A nanobody against Csm2

The surface this nanobody covers is a mostly helical patch of Csm2, a CRISPR system Cms protein from Campylobacterales, where charged side chains mingle with nonpolar ones. Every structure and outcome here is computed, with no measured affinity behind it.

The target sequence is MKNFDPDFKNTKKLANLFGEEAKRVANLLNDGGFRPDISTTQFRQFYEKILELNDKAQGLNKEEFDVKILPFVKLLNSKVQYSFSRRNCKENFVDMMKKSIDKVESGIELQNFKYFLEAIIGYMPKK

The starting nanobody is EVQLVESGGGLVQPGGSLRLSCAASDYTFSSLAMGWYRQAPGKGREFVAAIAPDGFAYYADSVKGRFTISRDNSKNTVYLQMNSLRAEDTAVYYCAAFYLSEPGILYWGQGTQVTVSS

The two are predicted to dock like this:
């Protein structure tokens, strides 16, 4: 996914991240509705896992986050790679998820990653 | 019940290498994700590396390029190869086991001391 480099903690970049960048990513993943990188249903399944982890991360200090949440965020890419190997998603989705997960090191970054996925869903076609 | 037994810690000079091992007693090892955490004196435990059942590995930024996690499911063992060691790597290193489906560590090892000192 060309020029995709999210920043989940720089507040000056979040408006673009949740706006134009999320729209661009949604369009790339949808491929004009012809051959989507991932189905909306499968995308929502990954989003729901991030939502669950974000909910459980609320109120945790750094040590608690690093122990209880962070490895589960980081290893979500194992499920992304499995989905790719079974041909349930394509390279743009894999790259988007890998680059995004690589940027999550804190609860604030996880929360903003969740908001980014929400924004992408908002730009996806309803069907 | 799973028992995790770490080995391979010790004293090493800066720039040196150590290989940590963690043997698990449970035959369900192949379904568990495994990880390494560390705790320096006076600090909380921090994430170092983790490896999924299928071998997908992940690292904290502070150790990327220097440490390698691996697993041998036939021996129920996870490894941490630590290269280019620095003084700030001094800590007790803990092996951990968990399911990817449920946040939270299921089992901890007792820890092994790694000391990087000239």
């Amino acid at each position: 996914m060309k020029n995709f480099d999210p920043d989940f903690k720089n507040t000056k970049k979040l408006a673009n991240l949740f706006g134009e960048e999320a729209k661009r990513v949604a369009n790339l993943l949808n491929d004009g509705g012809f051959r989507p990188d991932i189905s909306t249903t499968q995308f929502r399944q990954f989003y729901e896992k991030i939502l669950e982890l974000n909910d459980k991360a609320q109120g945790l200090n750094k040590e608690e986050f690093d122990v209880k949440i962070l490895p589960f965020v980081k290893l979500l890419n194992s499920k992304v790679q499995y989905s790719f190997s079974r041909r349930n998603c394509k390279e743009n989705f894999v790259d988007m998820m890998k680059k995004s997960i690589d940027k999550v090191e804190s609860g604030i970054e996880l929360q903003n990653f969740k908001y980014f996925l929400e924004a992408i869903i908002g730009y996806m076609p309803k069907k | 019940e799973v028992q995790l037994v770490e080995s391979g810690g010790g004293l090493v000079q800066p720039g040196g290498s150590l290989r940590l091992s963690c043997a698990a007693s449970d035959y369900t090892f192949s379904s568990l994700a495994m990880g390494w955490y560390r705790q320096a004196p006076g600090k909380g435990r921090e994430f170092v590396a983790a490896i999924a059942p299928d071998g997908f590995a992940y690292y904290a930024d502070s150790v990327k390029g220097r440490f390698t996690i691996s697993r041998d499911n036939s021996k129920n063992t996870v490894y941490l190869q630590m290269n280019s060691l620095r003084a700030e790597d001094t800590a007790v290193y803990y092996c951990a086991a968990f399911y990817l489906s449920e946040p939270g560590i299921l089992y901890w090892g007792q820890g092994t001391q790694v000391t990087v000192s000239s």

Numbering runs sequentially along each chain, not by an antibody scheme. Each trial swaps residues in the parent sequence, meaning the best binder so far.

Would the Tyr99Lys and Pro103Val variant be predicted to bind better or worse than the starting nanobody? Far better, and it becomes the parent sequence. The start has no reliable placement on the target. Now, in the binder's CDR3 loop, Val103 rests against target Glu52, Leu53, Lys56 and Phe72, while Lys99 grazes Phe72. Valine plausibly suits this partly greasy spot, but the swaps share the credit.

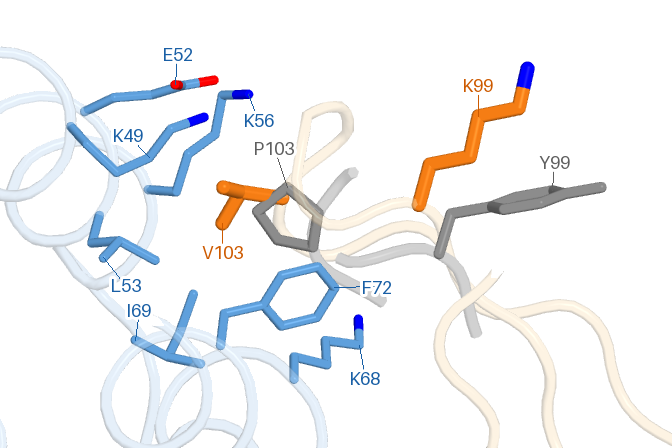
Pro103Val and Tyr99Lys are shown near target Glu52, Leu53, Lys56 and Phe72, with old side chains gray, new ones orange and target residues blue. Each close-up shows one of several predicted models, with close polar atoms joined by dashes; the text goes by what most predictions agree on, which may be fewer bonds.

Should I expect Lys99Ser with Ile105Leu to leave binding intact, or change it? Expect a change for the worse, so neither is kept. Both CDR3 positions only skim target Phe72, before and after. Binder Leu100 loses its packing against that ring, suggesting an indirect effect on the loop.

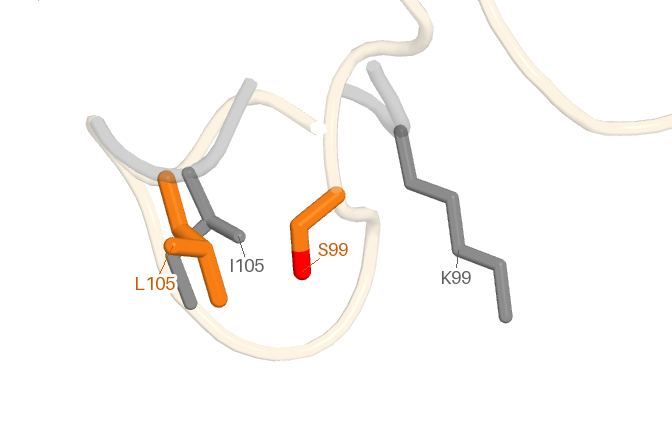
Lys99Ser and Ile105Leu are shown, with no target residue near enough to draw.

Does Phe98Arg weaken or strengthen the modelled grip? It weakens it greatly and is dropped. Phe98, in CDR3, lies against target Phe72 and Leu75; with arginine, the binder has no dependable placement. A charge is probably unwelcome against these nonpolar side chains.

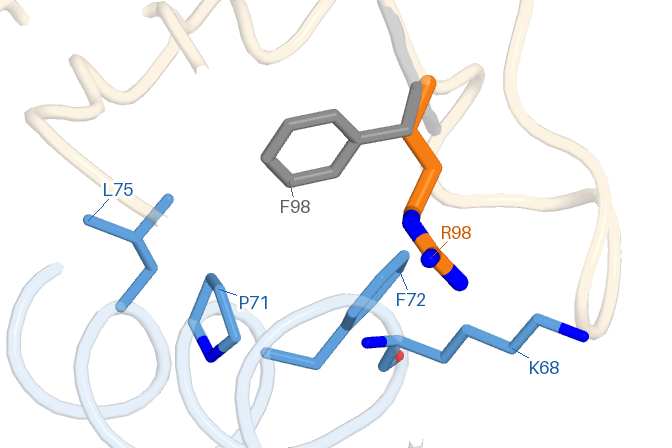
Phe98Arg is laid onto the earlier design's pose, beside target Pro71, Phe72 and Leu75.

What does Leu106Ile do to predicted affinity? It lowers it, so leucine stays. This CDR3 side chain trades target Lys68 for Phe72, and a backbone hydrogen bond between binder Arg45 and target Glu63 disappears. The two side chains are equally large, so shape seems to matter.

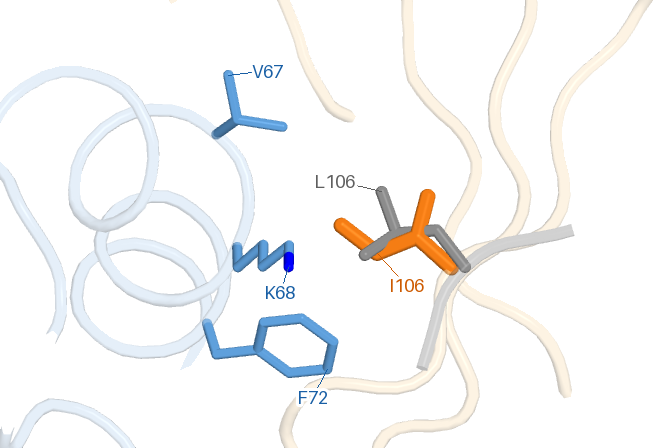
Leu106Ile is shown with target Val67, Lys68 and Phe72.

Is the Glu102Ser variant expected to bind better or worse than the parent sequence? Worse, and it is set aside. Glu102, in CDR3, only brushes target Phe72, and serine makes no lasting contact. That explains little, though a negative charge may help near this lysine-rich surface.

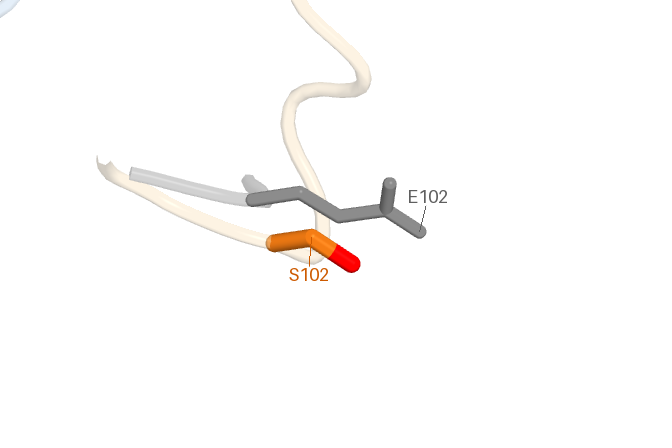
Glu102Ser is shown, with no target residue within drawing range.

Would Tyr58Phe with Ser101Phe preserve predicted binding, or alter it? They make it far worse and are discarded. In CDR2, position 58 extends its contact from target Lys74 to Pro71 and Leu75. In CDR3, position 101 goes from grazing target Glu52 to leaning on Lys79. However, binder Leu100 leaves target Phe72 and binder Leu106 leaves target Lys68, losses that may outweigh the gains.

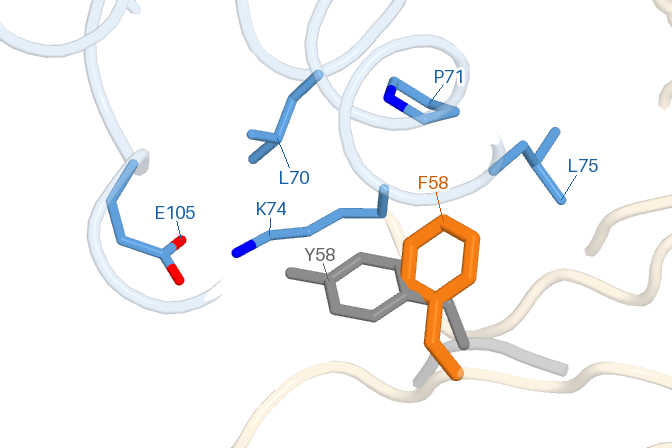
Tyr58Phe is shown with target Pro71, Lys74 and Leu75.

Does Phe98Leu loosen or tighten the computed hold? It tightens it and joins the parent sequence. Leucine keeps target Phe72 but gives up Leu75. Binder Ser101 and Glu102 gain backbone hydrogen bonds with target Lys49 and Lys56 respectively, and binder Tyr58 reaches target Pro71, while binder Arg45, Leu106 and Trp108 lose contacts. A smaller nonpolar side chain may let CDR3 settle more comfortably.

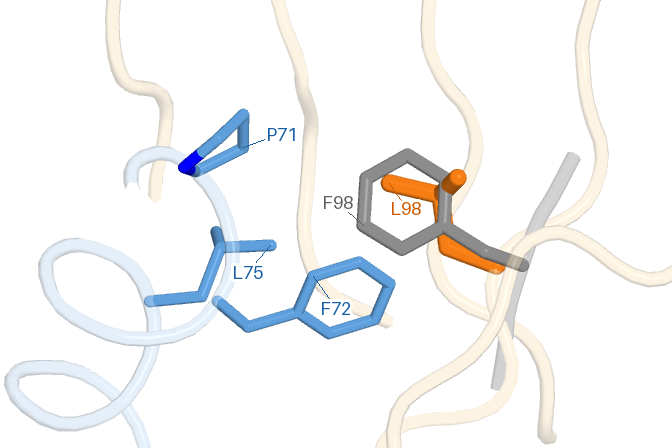
Phe98Leu is shown with target Pro71, Phe72 and Leu75.

How does Ile105Phe affect modelled affinity? It lowers it sharply, so isoleucine stays. Ile105 sits against target Phe72 in this parent sequence, whereas phenylalanine hardly reaches it. The binder shifts, separating its Tyr58, Leu100 and Ser101 from target Pro71, Leu75 and Lys49 respectively. The ring is probably too bulky here.

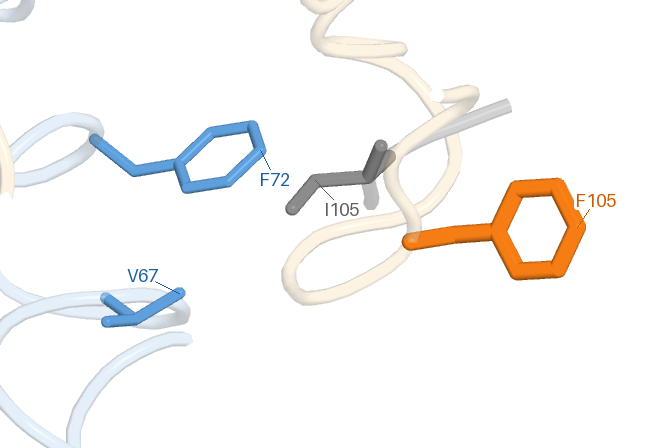
Ile105Phe is shown with target Val67 and Phe72.

Would the Phe56Arg and Gly104Trp variant fare better or worse in predicted binding? Far worse, and neither swap is retained. Binder Phe56, in CDR2, covers target Leu75, Asn77 and Ser78, while Gly104, in CDR3, skims target Phe72. The variant finds no convincing position. Replacing a packed ring with a charge could be responsible, as could crowding a tight loop with tryptophan.

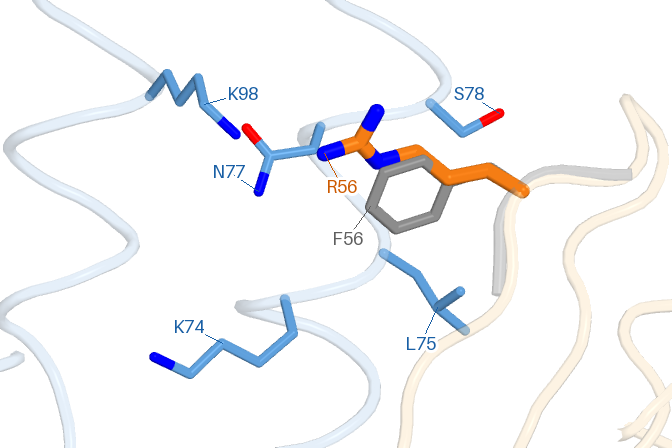
Phe56Arg is laid onto the earlier design's pose, near target Leu75, Asn77 and Ser78.

Should I expect binding to hold steady with Ala50Tyr and Tyr58Phe, or to change? Expect it to become far worse; the parent sequence stands. In CDR2, Ala50 meets target Leu75, and Tyr58 meets target Pro71 and Lys74. After the swaps, no trustworthy arrangement emerges. Tyrosine may not fit alanine's space, though its effect is not isolated.

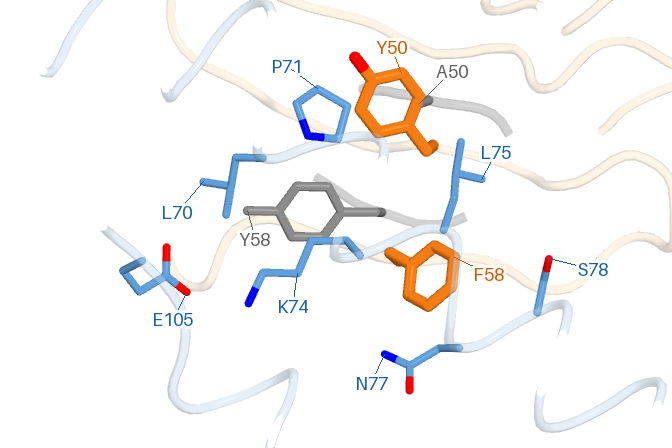
Tyr58Phe and Ala50Tyr are shown with target Pro71, Lys74 and Leu75.

Do Asp54Asn and Leu100Phe weaken or strengthen the predicted grip? They strengthen it, and both enter the parent sequence. In CDR2, position 54 trades a hydrogen bond to target Ser78 for glancing contact with Ser78 and Gln81. Position 100 keeps its backbone bond with target Lys49, and its packing spreads from Phe72 and Leu75 to include Lys49, Leu76 and Lys79. Binder Leu106 and Trp108 regain contacts, while Tyr58, Ser101 and Glu102 lose their recent gains. The broad ring is an attractive explanation, but neither swap is tested alone.

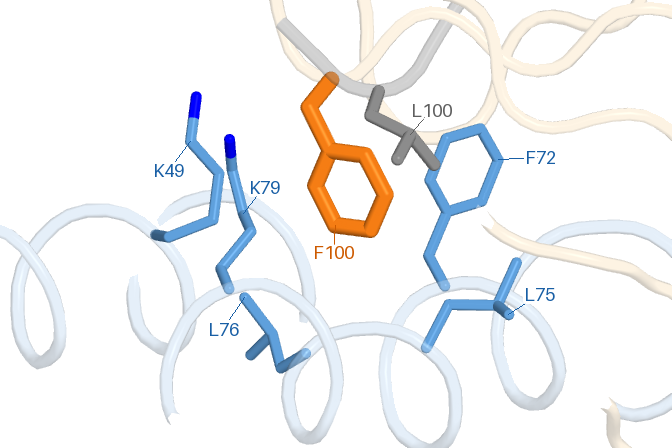
Leu100Phe is shown with target Lys49, Phe72, Leu75, Leu76 and Lys79.

What do Tyr58Leu and Ser101Gly do to computed affinity? They lower it greatly and are dropped. Leu58 keeps target Lys74 and adds Leu75, while Gly101 brushes target Lys49 where serine had no steady partner. Despite gains at binder Asn54 and Val103, Phe100 loses target Phe72, Leu76 and its backbone bond with Lys49. Glycine's flexibility may unsettle its neighbour.

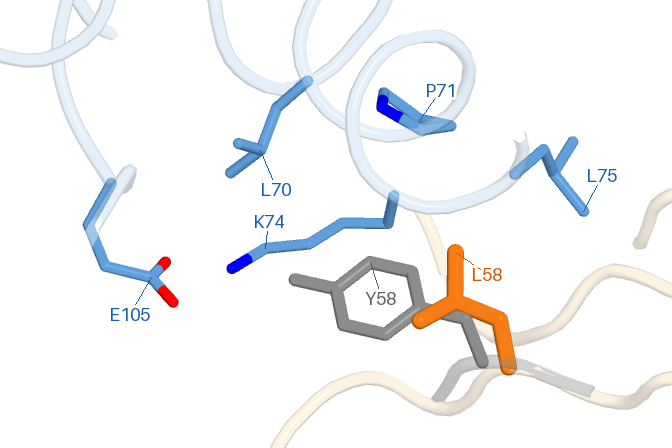
Tyr58Leu is shown with target Pro71, Lys74 and Leu75.

Is the Ser101Asn and Val103Thr variant predicted to bind better or worse? Far worse, so the parent sequence stays. Asn101 grazes target Lys49 and Glu52, where serine was free. Thr103 hydrogen-bonds to target Glu52 and rests on Lys56, but lacks valine's packing with Leu53 and Phe72 and its backbone bond with Lys56. Binder Leu106 and Trp108 also lose contacts. A hydroxyl may be a poor substitute for a methyl here.

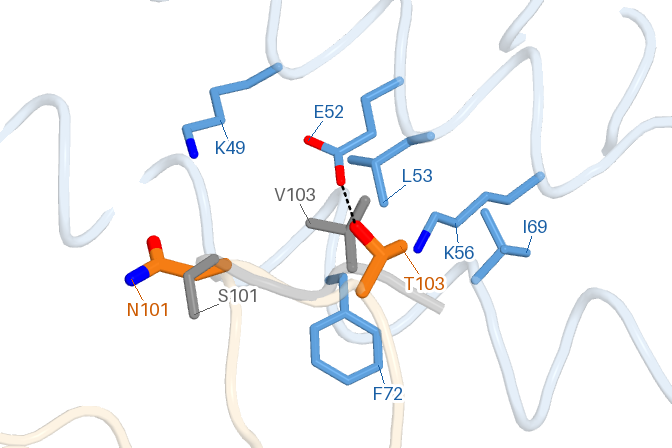
Val103Thr and Ser101Asn are shown with target Lys49, Glu52, Leu53, Lys56 and Phe72.

Would Leu98Phe leave modelled binding intact, or change it? It changes it for the worse, and leucine remains. The ring adds target Pro71 to the Phe72 contact, but binder Val103 loses its backbone bond with target Lys56. As in the earlier comparison, the smaller side chain seems to suit the loop.

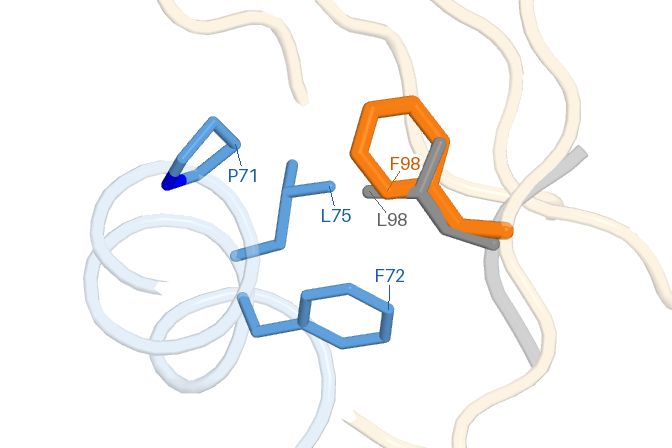
Leu98Phe is shown with target Pro71, Phe72 and Leu75.

Do Tyr58Phe and Val103Leu loosen or tighten the expected hold? They loosen it and are not kept. Phe58 adds target Pro71 to Lys74. Leu103 retains valine's target neighbours, but packing replaces the backbone bond with Lys56. Binder Ala50 and Leu106 lose their packing, and Phe100 its backbone bond. The longer side chain at 103 may displace the loop, though either swap could contribute.

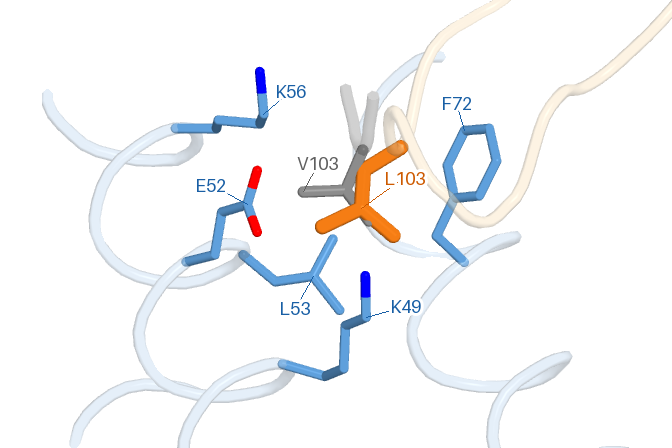
Val103Leu is shown with target Glu52, Leu53, Lys56 and Phe72.

How do Lys99Arg and Ile105Glu affect predicted affinity? They lower it steeply and are discarded. Position 99 loses its faint contact with target Phe72, while position 105 still just grazes it. Binder Phe100 loses its backbone bond with target Lys49, and binder Leu106 leaves target Lys68. These peripheral residues may matter by shaping CDR3.

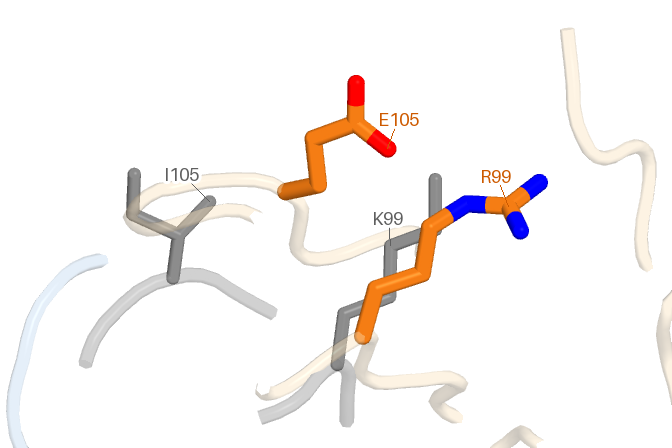
Ile105Glu and Lys99Arg are shown with the old binder laid onto the new pose and no target residue close enough to draw.

Would the Ile51Arg variant be expected to bind better or worse than the parent sequence? Far worse, so isoleucine stays. Ile51, in CDR2, skims target Leu75, while arginine has no lasting target contact. Binder Val103 trades its backbone bond with target Lys56 for packing, and binder Leu106 and Trp108 lose contacts. Isoleucine here commonly faces the nanobody's core, so a charge may disturb the fold.

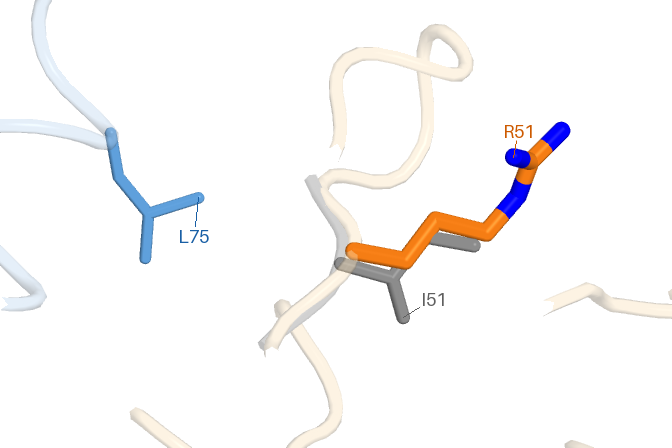
Ile51Arg is shown with target Leu75.

The best design overall carries Asp54Asn, Phe98Leu, Tyr99Lys, Leu100Phe and Pro103Val. It is predicted to bind far better than the start, with a confidently modelled interface.

Its sequence is EVQLVESGGGLVQPGGSLRLSCAASDYTFSSLAMGWYRQAPGKGREFVAAIAPNGFAYYADSVKGRFTISRDNSKNTVYLQMNSLRAEDTAVYYCAALKFSEVGILYWGQGTQVTVSS

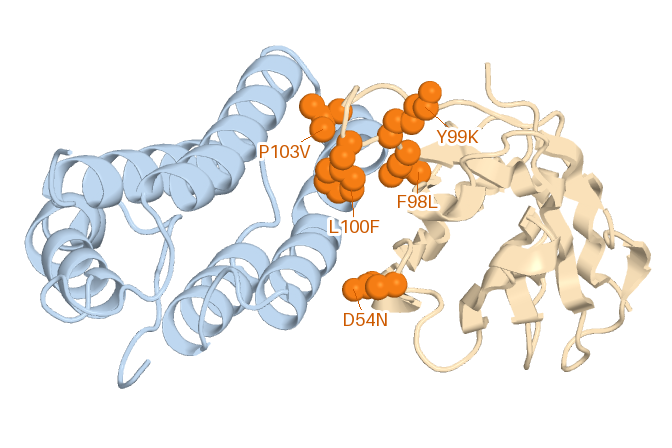
The final complex is shown with the target pale blue, the binder pale orange and side chains that differ from the start as orange spheres.

What does this target want from a binder? The predictions favor nonpolar cover for its Phe72 and Leu75, with CDR3 supplying leucine at 98, phenylalanine at 100 and valine at 103. The last two also make backbone hydrogen bonds with target Lys49 and Lys56 respectively. CDR2 offers small Ala50 and aromatic Phe56 to target Leu75, and Tyr58 to target Lys74. Binder Leu106 meets target Lys68, while in the framework Phe47 meets target Pro71, and Tyr37 and Trp108 meet target Val67, with Tyr37 hydrogen-bonding to its backbone.

The predictions disfavor arginine at binder positions 51 and 98, phenylalanine at 105, isoleucine at 106 and serine at 102. Replacing Tyr58 or Ser101 also fares poorly, though only paired swaps test them. Extra local contact is a doubtful bargain when it costs CDR3 its packing or backbone bonds.